# A nanobody against the small subunit of acetolactate synthase 2

An arginine stood out from a helix on our target, offering a binder both a long flank to lean against and a charged tip for hydrogen bonds. The target was the small subunit of acetolactate synthase 2 from Gammaproteobacteria, and the binder was a nanobody of 122 residues.

The target sequence: MKHQLSIVANNRSAVLERILRVVRHRGFELTAMSMPQVSGSQIQLALSVCGEYPITQLNKQLDKLIDVTDVTVQKAHQDALNAGRAAV

The starting nanobody: EVQLQASGGGLVQAGGSLRLSCAASGSILMMWTTAWYRQSPGKERELVAKSLGGRTNYADSVKGRFTISNDAAKNTVDLQMNSLKPEDTAVYYCNAQIVYYSGSGFSLDNVWGQGTQVTVSS

Predicted starting complex, target first:
């Protein structure tokens, strides 16, 4: 199952690494990532992930991180065809 | 640029052991999914071992004999190969999804190492 996450966090030391470690530890494949906005005090991280583990549990874990201020799960875009474009 | 370098192949007698190592180079934040594949002449490349988040999967033909492991401090993924058989003879390739620093942000690539030959004689 594919999911898109939007994460807002305080731009503190190693916050990006801590977020990514949680996502990887929960066994999600990472299909895309970007950081479309960085202000001096905050980062916004967009992740596309694939996995069978419940996304709500990942959301809860990310919410517990001290510097993470918002985690939003968005459904995958419907315009992507199911013809294997999620691989790689 | 991020690259994977595989090493540790060679010639070994049946029943012996080898340890393959695959090292990532470049401005690496972390390795995500890591894997070893192998390819014998005239056959398709097959998955041997895969690791994601500490979870491991193995081909049935190597279960109990091979162990994949990661060293985050060295950015390496290793394949310990025990009780080798002639049918394990193949070119072995490492593969990883790598998150790396790129400009003002970071990027994700799926990277393949060059093959390393493993030959198991009877």
């Amino acid at each position: 199952m594919k999911h898109q996450l939007s994460i807002v966090a305080n731009n503190r030391s190693a916050v990006l690494e801590r977020i990514l470690r949680v996502v990887r530890h929960r066994g999600f494949e990472l299909t895309a990532m970007s950081m479309p906005q960085v202000s001096g005090s905050q980062i916004q991280l967009a992740l596309s992930v694939c996995g069978e583990y419940p996304i709500t549990q990942l959301n809860k874990q990310l919410d517990k991180l001290i510097d993470v201020t918002d985690v939003t799960v968005q459904k995958a875009h419907q315009d992507a065809l199911n013809a294997g474009r999620a691989a790689v | 640029e991020v690259q994977l370098q595989a090493s540790g192949g060679g010639l070994v007698q049946a029943g012996g052991s080898l340890r393959l190592s695959c090292a990532a180079s470049g401005s690496i934040l972390m390795m995500w999914t890591t894997a070893w594949y192998r390819q014998s002449p005239g056959k398709e490349r097959e998955l041997v071992a895969k690791s994601l988040g500490g979870r491991t999967n193995y081909a049935d033909s190597v279960k109990g004999r091979f162990t994949i492991s990661n060293d985050a401090a060295k950015n390496t993924v290793d394949l310990q190969m025990n009780s080798l058989k002639p049918e394990d003879t193949a070119v072995y390739y490492c593969n990883a999804q790598i998150v790396y620093y790129s400009g003002s942000g970071f990027s994700l690539d799926n990277v393949w190492g060059q093959g390393t030959q493993v030959t198991v004689s009877s």

Every structure and binding effect here was a computed estimate, and only experiments could confirm it. Residues are numbered sequentially along each chain, not by an antibody scheme.

That arginine was the target's R24, and it hydrogen-bonded to the backbone of the nanobody's M31 in CDR1. Next door, W32 lay against target L20, V23, R24 and L30 and hydrogen-bonded to the backbone of F28. The nanobody's L29 and M30 also met the helix. From CDR2, K50 formed a salt bridge with target E29, while CDR3 ran along the strand carrying target L30 and M33.

In each round, a script mutated the best nanobody so far, which we'll call the reference, and the variant was compared with it.

## Round 1: W32E and F106L

Together, W32E and F106L were predicted to weaken binding. The variant could not be placed reliably on the target. In CDR1, glutamate put a charge where tryptophan had met a largely greasy patch. In CDR3, leucine shrank a side chain that had touched target L16, M33 and M35. The first change looked chemically harsher, but this round could not separate them.

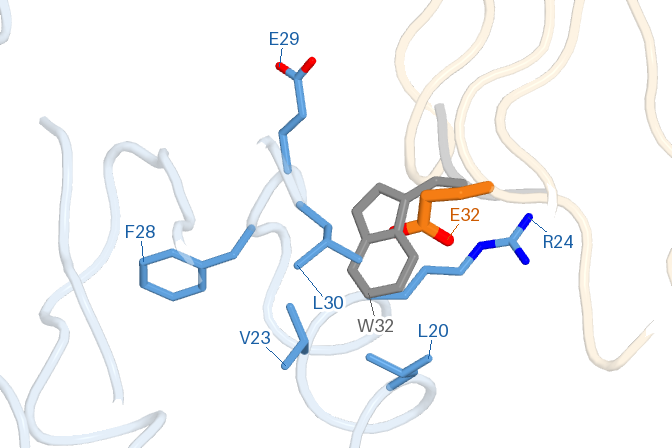
W32E beside target L20, V23, R24, F28 and L30, with the old side chain gray, the new one orange and target residues blue. Throughout, dashed lines are the polar contacts of just the one model drawn; the discussion ignores those that don't recur across predictions.

## Round 2: L52D and L108F

With L52D and L108F, the modelled interaction got much weaker, and no dependable pose emerged. L52 in CDR2 had rested against target G27 and E29, and L108 in CDR3 against target L30 and T31. Aspartate could have repelled E29, or phenylalanine could have crowded the strand.

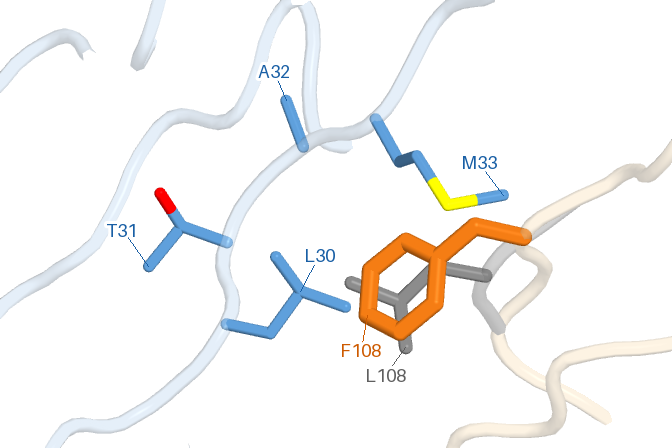
L108F with target L30, T31, A32 and M33.

## Round 3: L52Q and Y101V

Pairing L52Q with Y101V sharply reduced predicted binding. The binding geometry became uncertain. Y101 in CDR3 had no consistent partner, so suspicion fell on the polar glutamine replacing leucine beside target G27 and E29. Still, valine might have altered the shape of CDR3.

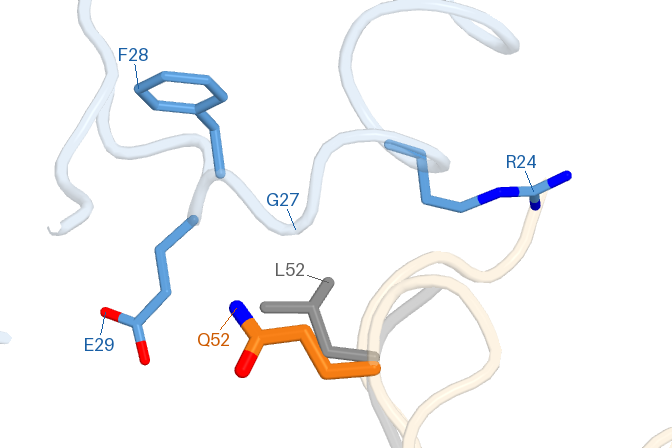
L52Q, overlaid on the earlier design's pose, near target G27 and E29.

## Round 4: G53Y

G53Y probably weakened predicted binding, though this was not a firm result. The CDR2 glycine had only grazed target R24 and H25, and the tyrosine variant had no trustworthy pose. Perhaps the ring lacked room, or the loop needed glycine's flexibility.

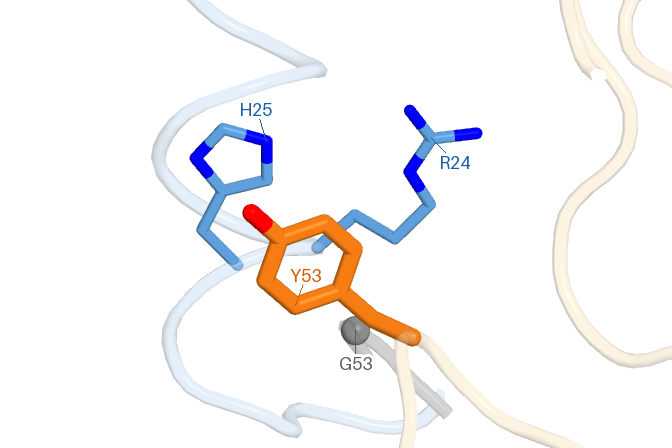
G53Y near target R24 and H25.

## Round 5: W32G

W32G was predicted to diminish binding greatly. Glycine removed the whole indole, and with it the means to cover target L20, V23, R24 and L30 and donate a hydrogen bond to the F28 backbone. No convincing complex remained. Because this mutation came alone, it suggested that the tryptophan was an anchor.

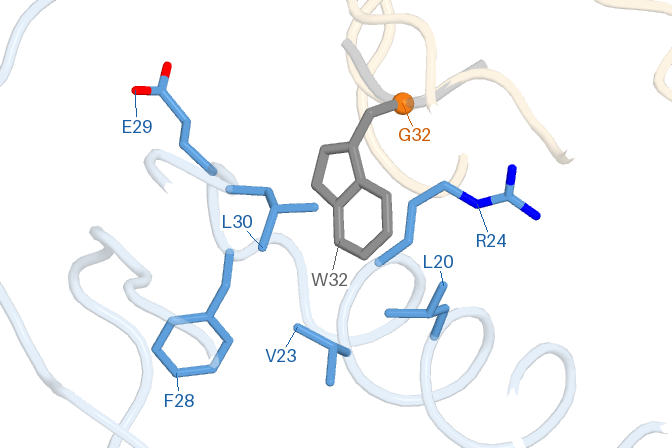
W32G, laid onto the earlier design's pose, with target L20, V23, R24, F28 and L30.

## Round 6: L29F and L52D

After L29F and L52D, predicted binding fell steeply and the pose was unresolved. The nanobody's L29 in CDR1 had nestled against target L16 and E17, where a rigid ring might have fitted poorly. But aspartate again replaced the leucine beside target E29, so we learned little about phenylalanine itself.

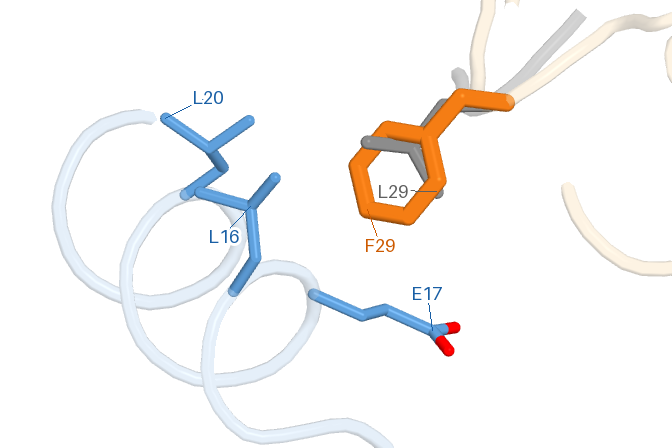
L29F beside target L16, E17 and L20.

## Round 7: L108Y

L108Y made the modelled interaction far weaker. Leucine had fitted against target L30 and T31, whereas the tyrosine variant found no reliable placement. The likely lesson was that this spot on the strand suited a compact aliphatic side chain better than a long aromatic one, which fitted round 2 as well.

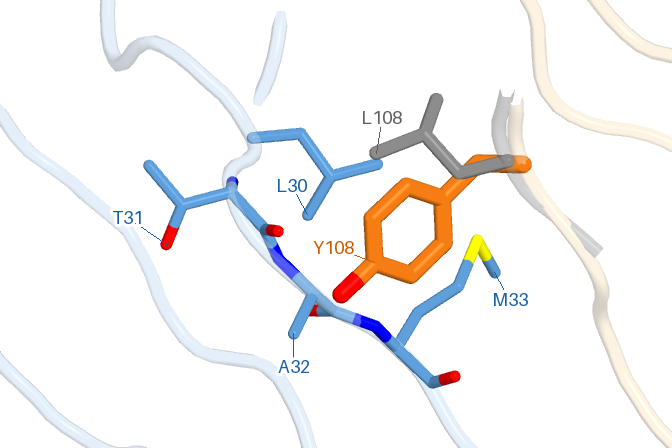
L108Y, superimposed on the earlier design's pose, near target L30, T31 and M33.

## Round 8: G53L and Q97S

The combination of G53L and Q97S was predicted to diminish binding. It also left the pose in doubt. Q97 in CDR3 had hydrogen-bonded to the backbone of target L30, and serine may have been too short to reach. Leucine, meanwhile, added bulk near target R24 and H25. Either could have been responsible.

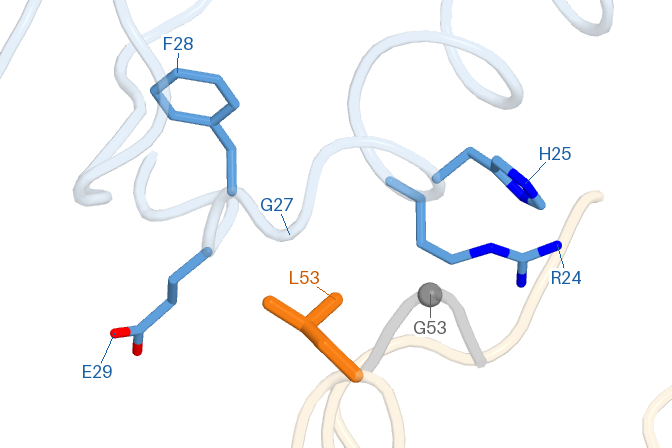
G53L with target R24, H25 and G27.

## Round 9: M31E and L108V

Predicted binding was greatly reduced by M31E with L108V. The nanobody's M31 had bonded to target R24 through its backbone, so a glutamate side chain was no guarantee of a salt bridge. Valine shortened the side chain facing target L30 and T31. Without a credible pose, the loss could not be assigned to either.

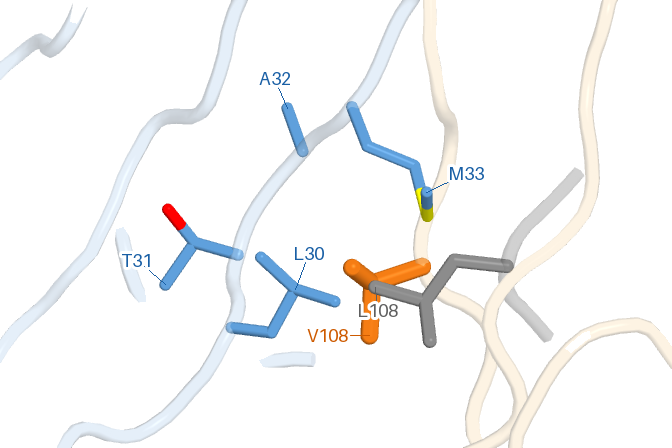
L108V, placed on the earlier design's pose, beside target L30, T31 and M33.

## Round 10: L52D

On its own, L52D was predicted to weaken binding severely. The nanobody again lacked a settled position. Aspartate presumably gave up leucine's nonpolar contact with target G27 and E29 while bringing like charges together. This mutation could have sufficed for the losses in rounds 2 and 6, and the neutral glutamine of round 3 hinted that polarity mattered too.

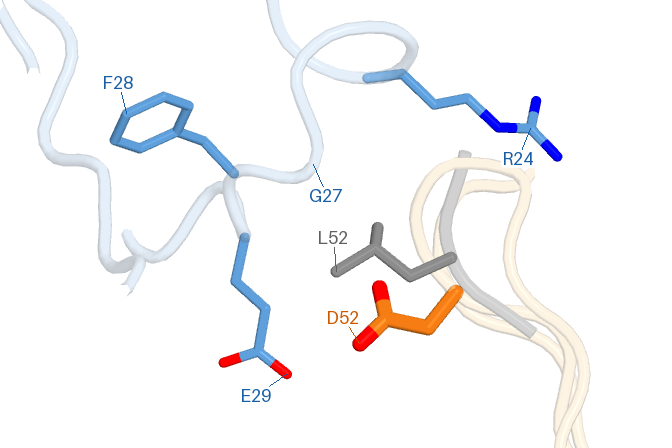
L52D near target R24, G27, F28 and E29.

## Round 11: Y101R

Y101R was predicted to boost binding, and the variant became the reference. Neither tyrosine nor arginine held a steady contact with the target from this CDR3 position, so the contacts did not explain the gain. A longer-range attraction to target E17 was conceivable, but no salt bridge was seen.

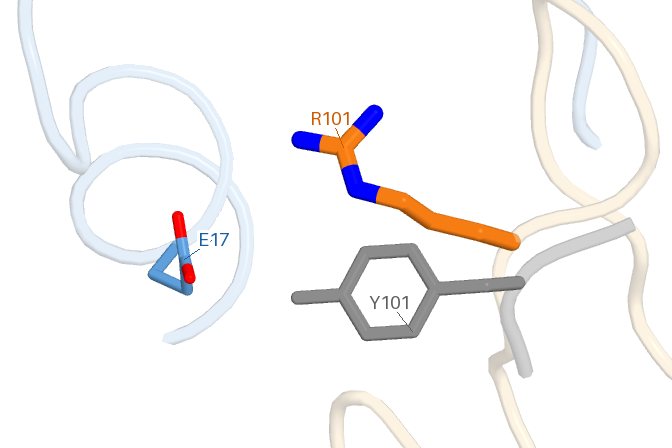
Y101R with target E17.

## Round 12: L108V

With L108V alone, the modelled interaction got weaker. In the new reference, leucine touched target L30. Valine touched L30 and M33, and in CDR2 the nanobody's R55 gained a hydrogen bond and side-chain contact with target Y53. These added contacts did not account for the loss, and we kept leucine.

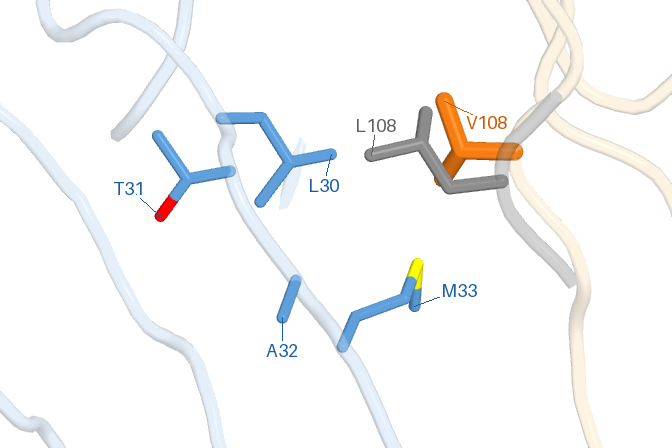
L108V beside target L30, T31, A32 and M33.

## Round 13: W32G

Repeating W32G, now alongside R101, reduced predicted binding drastically. The side chain that had spanned target L20, V23, R24 and L30 and bonded to the F28 backbone was gone, and the pose was again indeterminate. Evidently the gain in CDR3 could not make up for the missing indole.

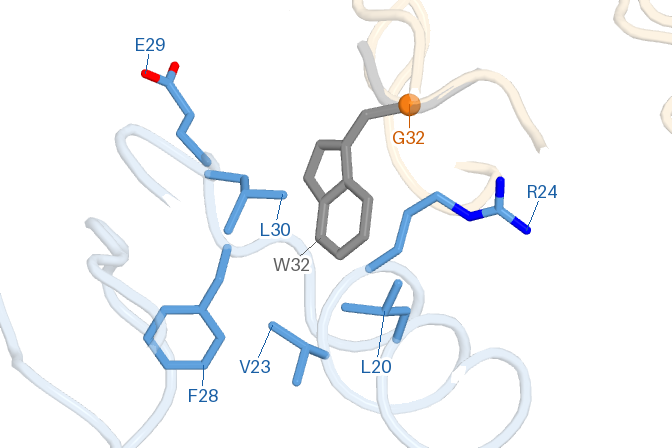
W32G, overlaid on the earlier design's pose, facing target L20, V23, R24, F28 and L30.

## Round 14: R55I and G105I

R55I and G105I together were predicted to strengthen binding, and both entered the reference. In CDR2, R55 had no lasting partner, while isoleucine just brushed target G27. In CDR3, G105 had skimmed target M35, while isoleucine made no steady contact. Such faint contacts explained little. A change in loop shape or charge may have helped, but neither mutation could be credited separately.

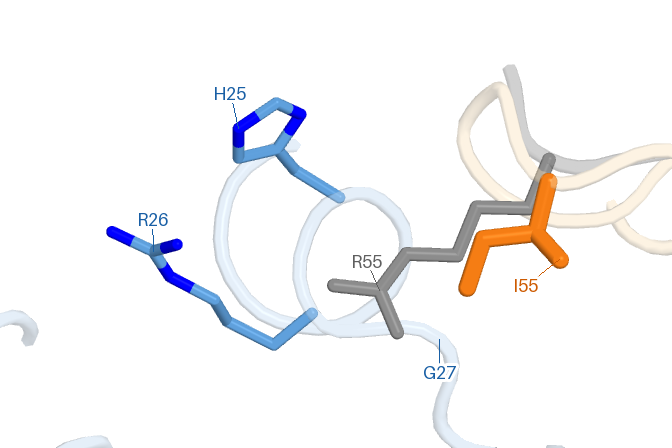
R55I near target H25, R26 and G27.

## Round 15: F106L

Predicted binding was improved by F106L, which was carried forward. Leucine kept phenylalanine's partners, target L16, M33 and M35, and the nanobody's R101 now lay against M35 too. The smaller side chain may have let CDR3 settle more closely onto this hydrophobic patch. That pointed to W32E as the likelier cause of the loss in round 1, although the background had since changed.

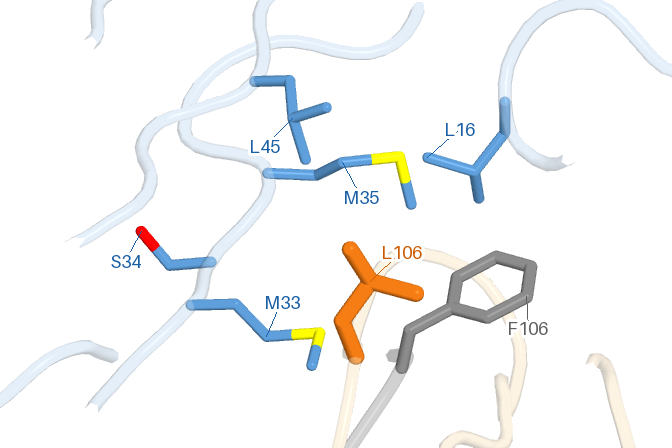
F106L among target L16, M33, M35 and L45.

## Round 16: S104D

S104D left predicted binding essentially unchanged. Serine and aspartate both touched target V38 from CDR3. Valine offered no partner for a charge, and the carboxylate may simply have stayed in water. The reference kept its serine.

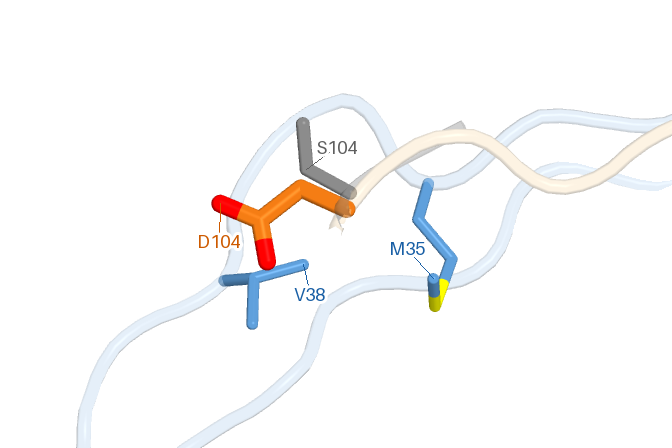
S104D near target M35 and V38.

## Round 17: L108V

This time, L108V made no appreciable difference to the modelled interaction. Leucine and valine both met target L30 and M33, and the nanobody's M30 picked up a contact with target R24. Set against round 12, this suggested that the cost of valine depended on the surrounding residues. Leucine stayed.

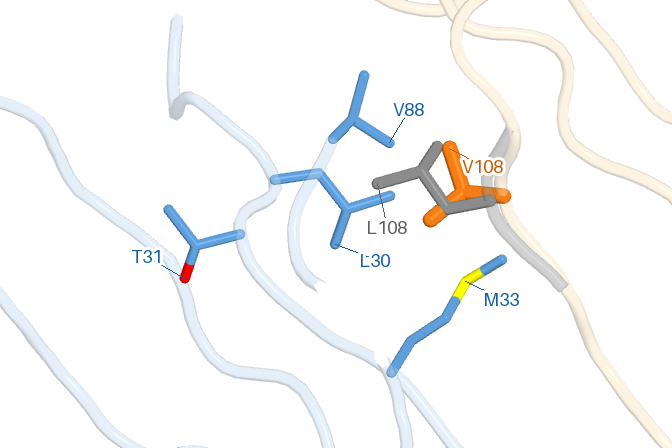
L108V with target L30, T31, M33 and V88.

## Round 18: R101W and L108I

R101W with L108I was predicted to weaken binding, so neither was kept. Tryptophan retained arginine's contact with target M35 and added L16, while isoleucine met target L30 and M33 as leucine had. The contacts gave no clear reason for the loss. The missing positive charge or isoleucine's different branching could have contributed.

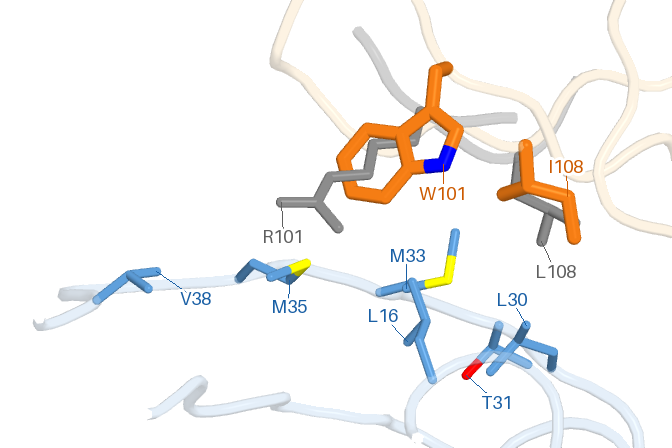
R101W and L108I with target L16, L30, M33 and M35.

## The resulting design

The best design was the reference from round 15, carrying R55I, Y101R, G105I and F106L. Its predicted binding was far stronger than that of the starting nanobody, and its interface was modelled with confidence.

Its sequence: EVQLQASGGGLVQAGGSLRLSCAASGSILMMWTTAWYRQSPGKERELVAKSLGGITNYADSVKGRFTISNDAAKNTVDLQMNSLKPEDTAVYYCNAQIVYRSGSILSLDNVWGQGTQVTVSS

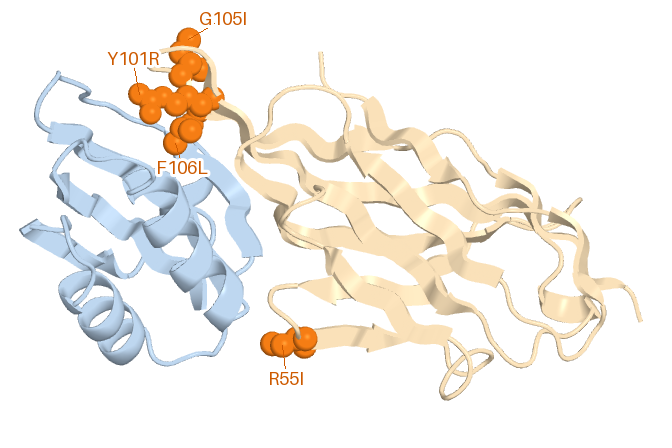
The whole final complex, with the target pale blue, the nanobody pale orange and side chains that differ from the start as orange spheres.

## What this target wants

The predictions favored a largely hydrophobic interface, secured by hydrogen bonds involving backbone atoms. Above all, they favored tryptophan at nanobody position 32, covering target L20, V23, R24 and L30 and bonding to F28. Nearby, the nanobody's L29 and M30 covered the helix, and the M31 backbone engaged target R24. Q97 and V99 met the target strand at L30 and M33. None of these supporting positions was tested alone. The starting salt bridge from K50 to target E29 was not among the final contacts.

Leucine was the preferred side chain at three nanobody positions: 52 against target G27 and E29, 106 against L16, M33 and M35, and 108 against L30 and M33. At the margins, the predictions favored arginine at 101 and the pair of isoleucines at 55 and 105, for reasons that remained unclear. Position 104 accepted serine or aspartate.

They argued against stripping the side chain from 32, putting an acid at 52 or placing tyrosine at 108, where even valine was at best neutral. More tentatively, they discouraged bulk at 53. Added contacts alone did not reliably signal stronger predicted binding.